# Designing a nanobody against an addiction module component

The target is an addiction module component from Rhizobiaceae, possibly one domain of it.

Target sequence: MNTEEILREDISDFASRLEVMTIDEIFDAMSLLEQHSEDDVSDRDETLSRIALVEEEIERRFPGQKLAPYRDWKQDQPLLS

Starting nanobody: QVQLVESGGGLVQAGDSLRVSCAGSGFTFSDAILGWFRQAPGKEREFVASINSKGKTWYADSVRGRFTISRDNAESMMYLQMNSLKPEDTAVYYCAAAVFDDDSDYVLASAVYWGQGTQVTVSS

The target's site combines a helical surface, including Glu34, Glu38, Arg71, Lys74 and Gln75, with a tail running from Gln77 to Ser81. Numbering is sequential along each chain, without an antibody scheme.

All complexes here are modeled, and their binding outcomes are predictions rather than measurements. Each design mutates the best design so far, initially the starting nanobody, and is compared with it.

## Aspartate 31 to glycine, phenylalanine 100 to glutamine

Problem: Is Gly31 with Gln100 an upgrade?

Solution: No, a predicted downgrade. Gly31 keeps the backbone hydrogen bond to target Gln75, but Gln100 only grazes target Arg71 and Lys74, where phenylalanine packs. Losing the ring may be the cost, though neither mutation is tested alone.

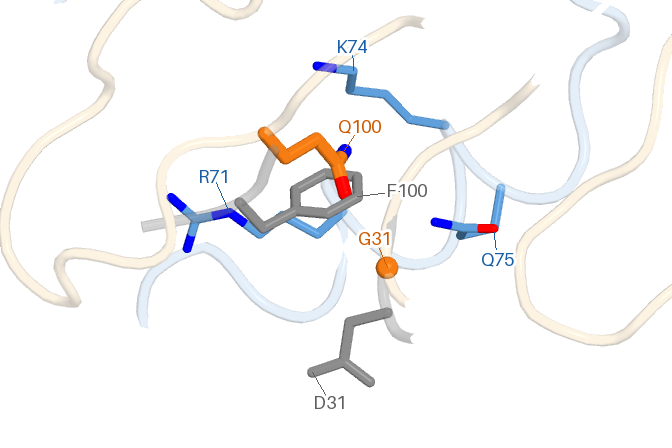
Aspartate 31 to glycine and phenylalanine 100 to glutamine (old side chains gray, new orange), with target Arg71, Lys74 and Gln75 in blue. These views use one predicted model apiece and draw its polar contacts as dashes; the text counts only contacts that most of the models share.

## Isoleucine 33 to alanine

Problem: Does Ala33 enhance affinity over the best design so far?

Solution: No, predicted affinity is greatly diminished. Ile33 in CDR1 rests against target Lys74, Gln75 and Leu79. Alanine is probably too short to bridge them, and no reliable complex emerges.

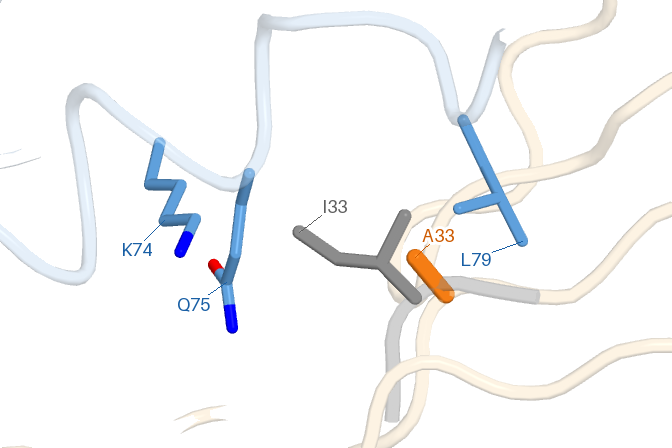
Isoleucine 33 to alanine, with target Lys74, Gln75 and Leu79.

## Isoleucine 33 to threonine, tyrosine 106 to threonine

Problem: How do these two threonines look for binding?

Solution: Poor; predicted binding deteriorates sharply. Thr106 in CDR3 gains hydrogen bonds to target Glu55 and Arg71, but the smaller, more polar Thr33 only brushes target Gln75 and Leu79. The new bonds apparently cannot replace isoleucine's packing.

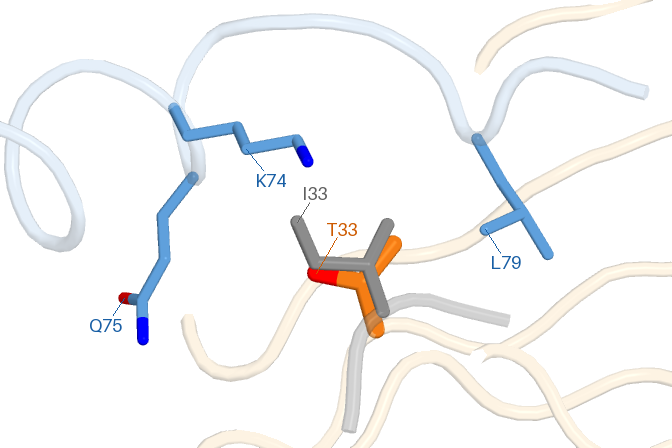
Isoleucine 33 to threonine, with target Lys74, Gln75 and Leu79.

## Alanine 98 to threonine, aspartate 101 to serine

Problem: Is this CDR3 pair an upgrade?

Solution: Yes, a predicted upgrade, and both mutations carry forward. Ala98 hardly reaches target Leu79, whereas Thr98 packs against target Lys74. Ser101 adds a backbone hydrogen bond to target Arg71, where aspartate has no stable contact. Either could explain the gain.

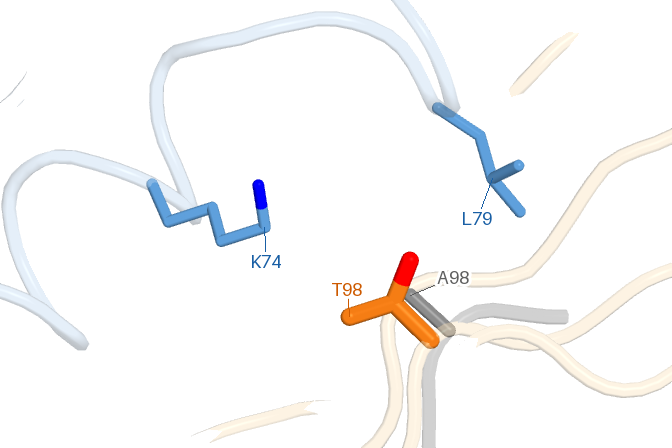
Alanine 98 to threonine, with target Lys74 and Leu79.

## Alanine 109 to histidine, serine 110 to tryptophan

Problem: Does His109 with Trp110 enhance affinity?

Solution: No, computed affinity is diminished. Both larger residues still hydrogen-bond to target Glu34 and reach additional neighbors. Elsewhere, however, binder Phe47 and Ala96 lose their packing against the target's tail, suggesting that the bulk shifts the nanobody.

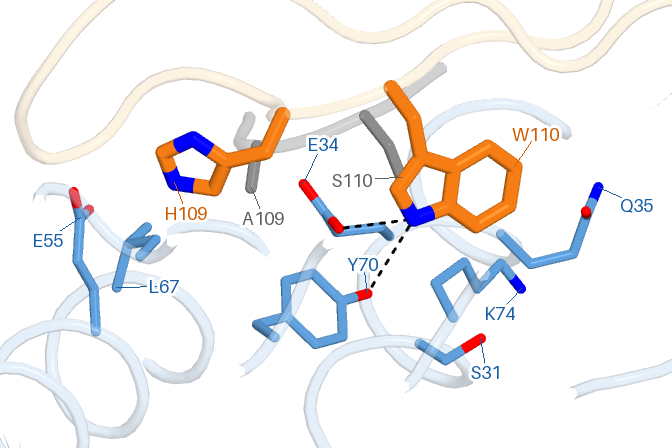
Alanine 109 to histidine and serine 110 to tryptophan, with target residues including Glu34, Glu55 and Tyr70.

## Serine 110 to asparagine

Problem: How does Asn110 look for binding?

Solution: Poor; modeled binding deteriorates greatly. Ser110 hydrogen-bonds to target Glu34 through both backbone and side chain. Asparagine keeps only the side-chain bond, and binder Ala109 loses its backbone bond too. Serine's small size probably lets the loop approach closely.

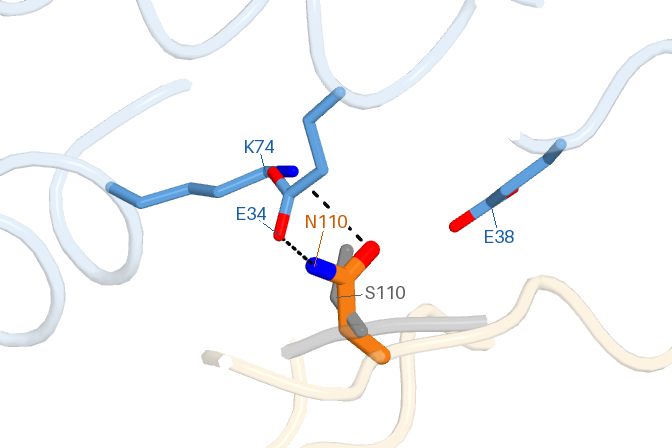
Serine 110 to asparagine, with the old binder overlaid on the new pose beside target Glu34, Glu38 and Lys74.

## Tyrosine 106 to threonine

Problem: Is Thr106 alone an upgrade?

Solution: No, more of a predicted sidegrade, so tyrosine stays. Tyr106 only skims target Glu55, and threonine makes no lasting contact. This points to Thr33 as the likely liability in the earlier pair.

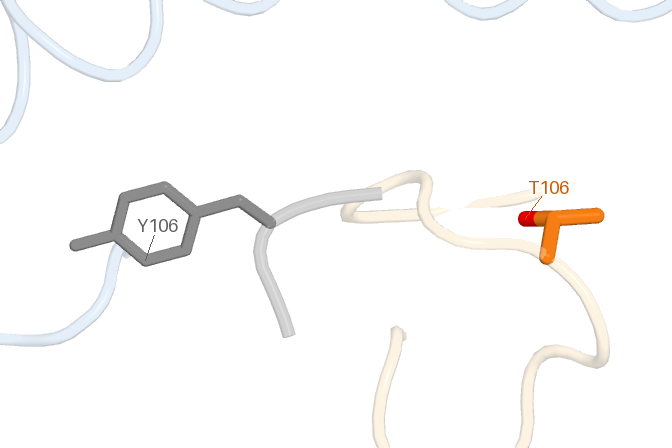
Tyrosine 106 to threonine, with the old binder overlaid on the new pose and no target residue close enough to draw.

## Isoleucine 33 to lysine

Problem: Does the Lys33 design show enhanced affinity?

Solution: No, expected affinity is much diminished. Lysine hydrogen-bonds to the backbone of target Gln77 and Leu79 but gives up packing against target Lys74 and Leu79. Binder Phe47 and Ser50 also lose target Pro78. A long, charged chain seems to disturb the tail's fit.

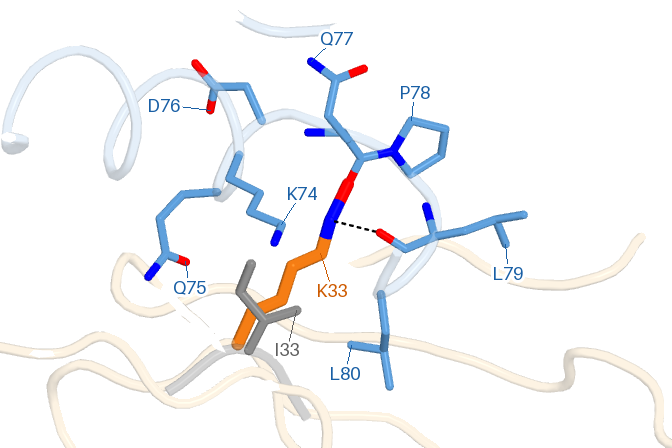
Isoleucine 33 to lysine, with target Lys74 through Leu80.

## Glycine 35 to phenylalanine, aspartate 102 to asparagine

Problem: How does Phe35 with Asn102 look for binding?

Solution: Poor; predicted binding falls steeply. Gly35 lies just within reach of target Leu79, as Asp102 does of target Arg71. A ring at 35 might crowd the tail, but without a dependable modeled complex the cause is uncertain.

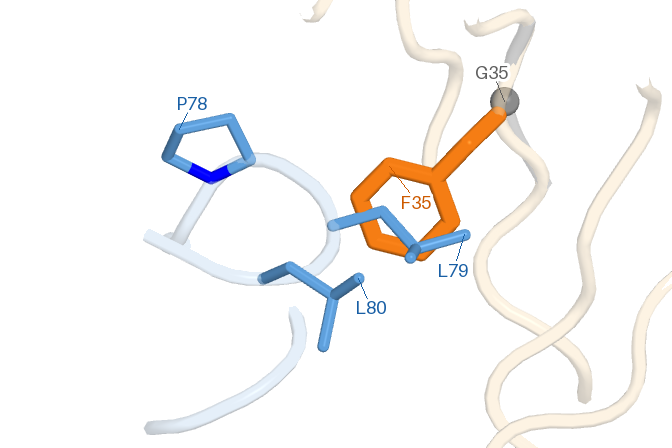
Glycine 35 to phenylalanine, overlaid on the earlier pose beside target Pro78, Leu79 and Leu80.

## Serine 53 to glycine

Problem: Is Gly53 an upgrade?

Solution: No, a computed downgrade. This CDR2 position keeps its backbone hydrogen bond to target Gln75 but loses the one from serine's hydroxyl. A new salt bridge between binder Asp103 and target Arg71 apparently does not compensate.

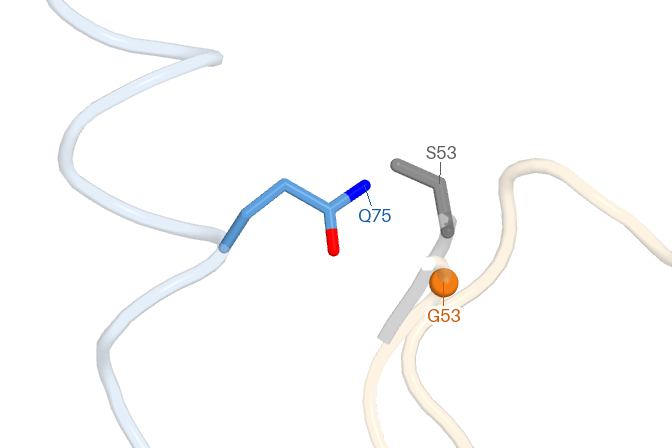
Serine 53 to glycine, with target Gln75.

## Asparagine 52 to tyrosine, phenylalanine 100 to glutamine

Problem: Does Tyr52 with Gln100 enhance affinity?

Solution: No, predicted affinity is severely diminished, and the nanobody's placement becomes uncertain. Asn52 hydrogen-bonds to the backbone of target Gln75, while Phe100 lies against target Arg71, Lys74 and Gln75. Replacing both plausibly loosens two holds on one helix.

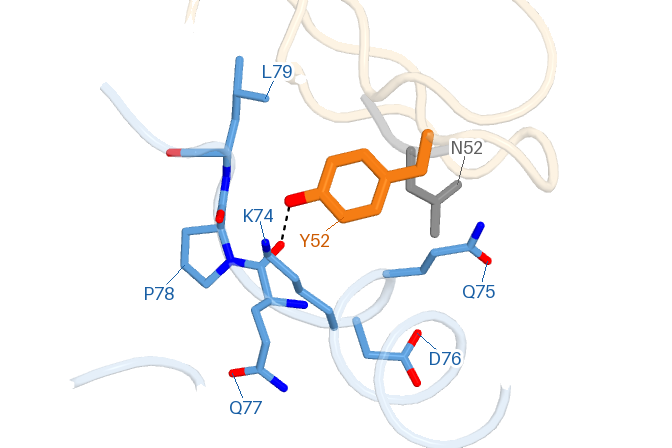
Asparagine 52 to tyrosine, with target Lys74 through Leu79.

## Serine 53 to glutamine, tryptophan 58 to isoleucine

Problem: How does this CDR2 pair look for binding?

Solution: Poor; computed binding deteriorates greatly, leaving no convincing complex. Trp58 spans target Asp76, Gln77 and Pro78, a surface isoleucine probably cannot cover. Glutamine may also be too long to reproduce serine's bond to target Gln75.

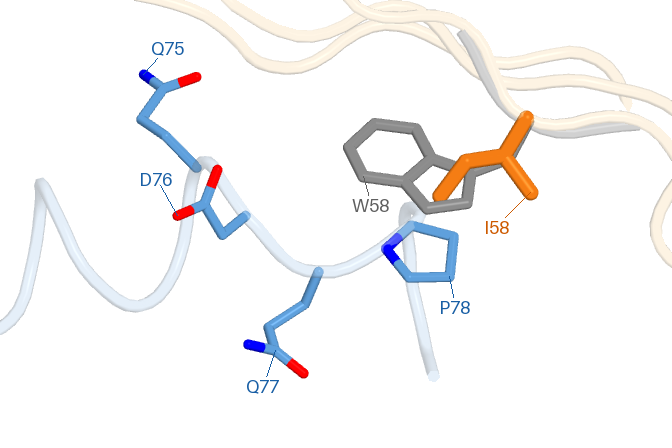
Tryptophan 58 to isoleucine, overlaid on the earlier pose beside target Gln75 through Pro78.

## Aspartate 31 to asparagine, leucine 108 to phenylalanine

Problem: Is Asn31 with Phe108 an upgrade?

Solution: No, a modeled downgrade. Phe108 extends leucine's packing from target Glu34 to Ser37, Leu48 and Ile51. Yet Asn31 loses the backbone bond to target Gln75, and binder Thr98 and Ser110 stop packing against target Lys74. These losses may outweigh the added contact.

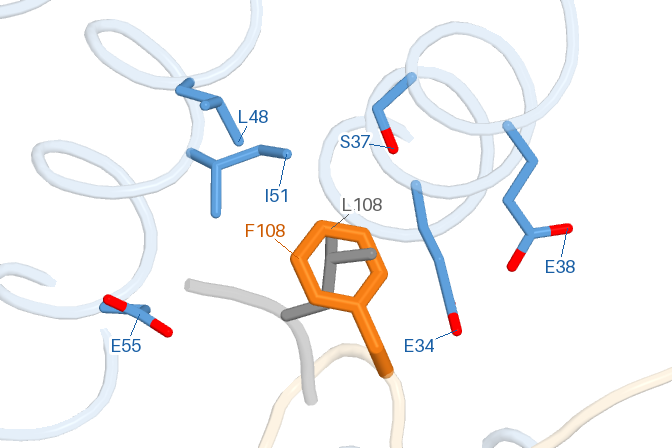
Leucine 108 to phenylalanine, with target residues including Glu34, Ser37, Leu48 and Ile51.

## Phenylalanine 100 to glutamine, serine 101 to isoleucine

Problem: Does Gln100 with Ile101 enhance affinity?

Solution: No, modeled affinity is greatly diminished, with no trustworthy arrangement. Flexible, polar glutamine may poorly replace a ring lying against the long side chains of target Arg71 and Lys74. Branched isoleucine could also disrupt Ser101's backbone bond to that arginine.

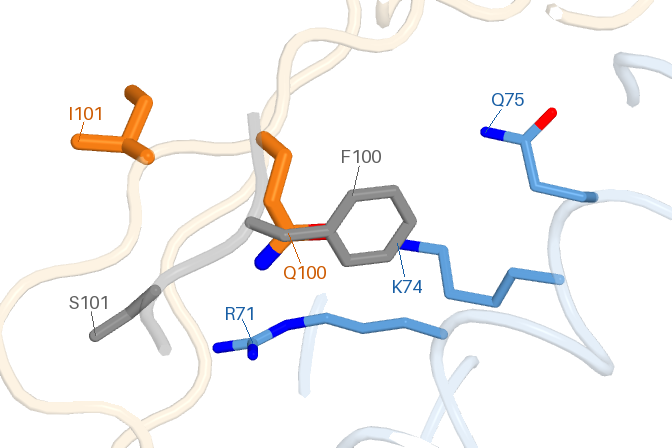
Phenylalanine 100 to glutamine and serine 101 to isoleucine, with target Arg71, Lys74 and Gln75.

## Asparagine 52 to methionine, leucine 108 to tyrosine

Problem: How does Met52 with Tyr108 look for binding?

Solution: Poor; expected binding drops sharply. Methionine lacks the amide that bonds to target Gln75, and tyrosine adds bulk near target Glu34. Either may hurt, but no reliable structure is available to show how.

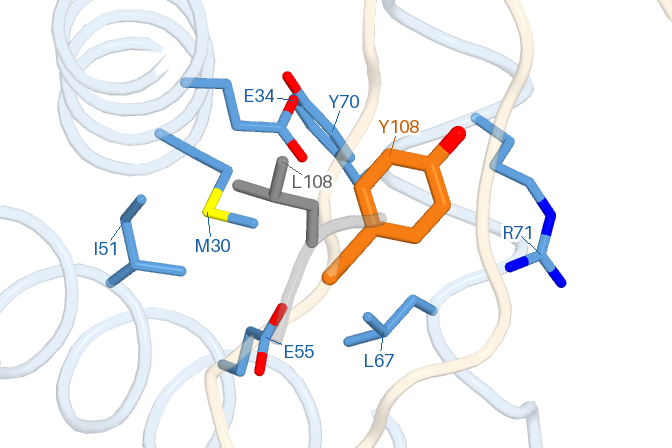
Leucine 108 to tyrosine, overlaid on the earlier pose beside target residues including Glu34, Ile51 and Glu55.

## Serine 50 to aspartate

Problem: Is Asp50 an upgrade?

Solution: No, a large predicted downgrade. Aspartate keeps serine's hydrogen bond to the backbone of target Leu79 and packs against that residue, but binder positions 47 and 50 lose target Pro78. Burying a charge against this nonpolar stretch is probably costly.

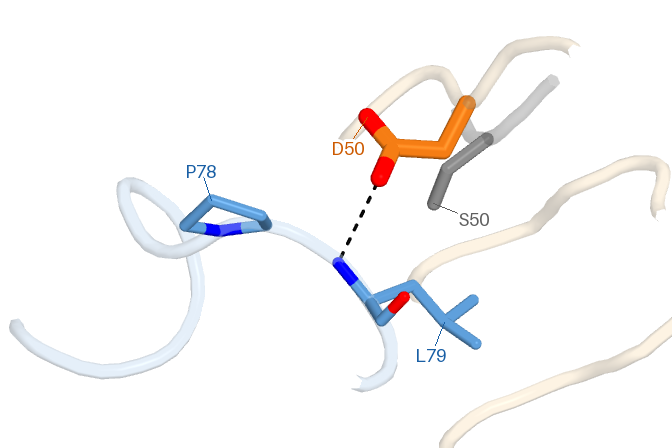
Serine 50 to aspartate, with target Pro78 and Leu79.

## Asparagine 52 to lysine, alanine 96 to tryptophan

Problem: Does Lys52 with Trp96 enhance affinity?

Solution: No, computed affinity is much diminished, and no credible complex results. Asn52 fits against target Gln75, and Ala96 against target Leu79. Both replacements are larger, so either might crowd the interface.

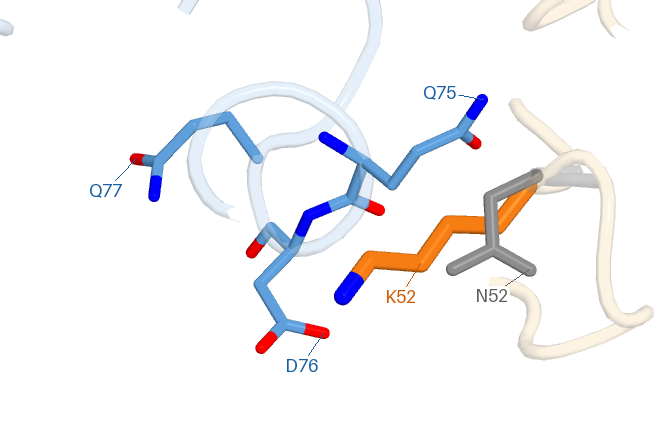
Asparagine 52 to lysine, overlaid on the earlier pose beside target Gln75, Asp76 and Gln77.

## Alanine 111 to arginine

Problem: How does Arg111 look for binding?

Solution: Promising: predicted binding improves, and the mutation is kept. Arginine in CDR3 packs against target Glu38, which alanine scarcely reaches. Their opposite charges may help, although no salt bridge appears. Binder Ser110 also gains a hydrogen bond to target Lys74, while packing around the tail rearranges.

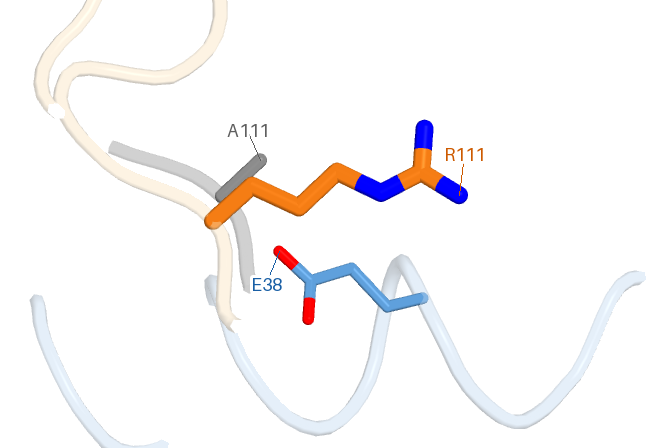
Alanine 111 to arginine, with target Glu38.

## Lysine 54 to aspartate, leucine 108 to alanine

Problem: Is Asp54 with Ala108 an upgrade?

Solution: Yes, a predicted upgrade, and both are kept. Neither residue at CDR2 position 54 contacts the target consistently, and Ala108 packs against target Glu34 as leucine does. These contacts do not explain the gain.

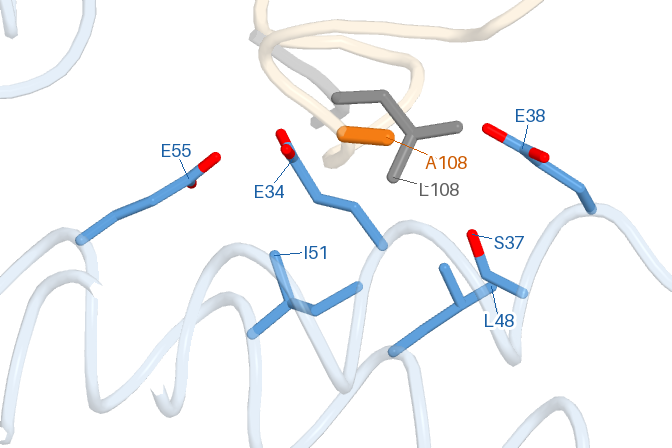
Leucine 108 to alanine, with target residues including Glu34, Ser37 and Glu38.

## The final design and what this target wants

The overall best design carries lysine 54 to aspartate, alanine 98 to threonine, aspartate 101 to serine, leucine 108 to alanine and alanine 111 to arginine. It is predicted to bind far better than the starting nanobody, with a confidently modeled interface.

Final nanobody: QVQLVESGGGLVQAGDSLRVSCAGSGFTFSDAILGWFRQAPGKEREFVASINSDGKTWYADSVRGRFTISRDNAESMMYLQMNSLKPEDTAVYYCAATVFSDDSDYVAASRVYWGQGTQVTVSS

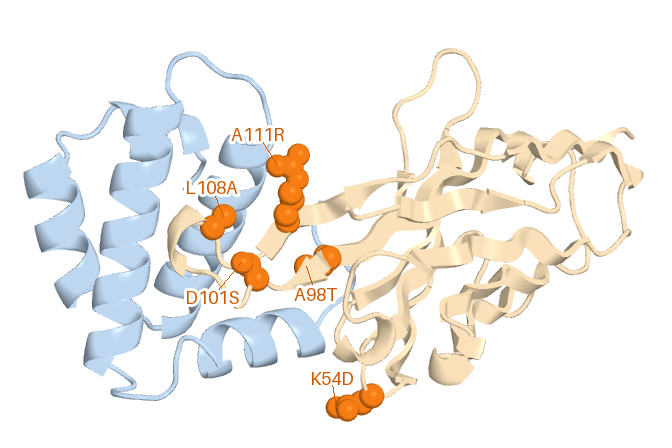
The final complex, with the target pale blue, the binder pale orange and mutated side chains as orange spheres.

Around the target's tail and adjoining helix, the predictions favor hydrophobic Ile33, small, uncharged Ser50 and a hydroxyl at 53. They also support keeping Asn52 and aromatic Trp58 and Phe100, though only through paired mutations. Binder framework residues Phe37, Phe47 and Trp114 line the tail but are untested.

At target Glu34 and Glu38, the predictions favor backbone hydrogen bonds from binder positions 109, 110 and 112, with compact serine at 110 and arginine at 111. Thr98 with Ser101, and Asp54 with Ala108, are favored as pairs.

The predictions discourage shrinking binder position 33, placing lysine there or aspartate at 50 and, less certainly, adding bulk at 35, 52, 96 or 108 through 110. New contacts tend not to pay when they cost the existing hold on target Glu34, Gln75 or the tail.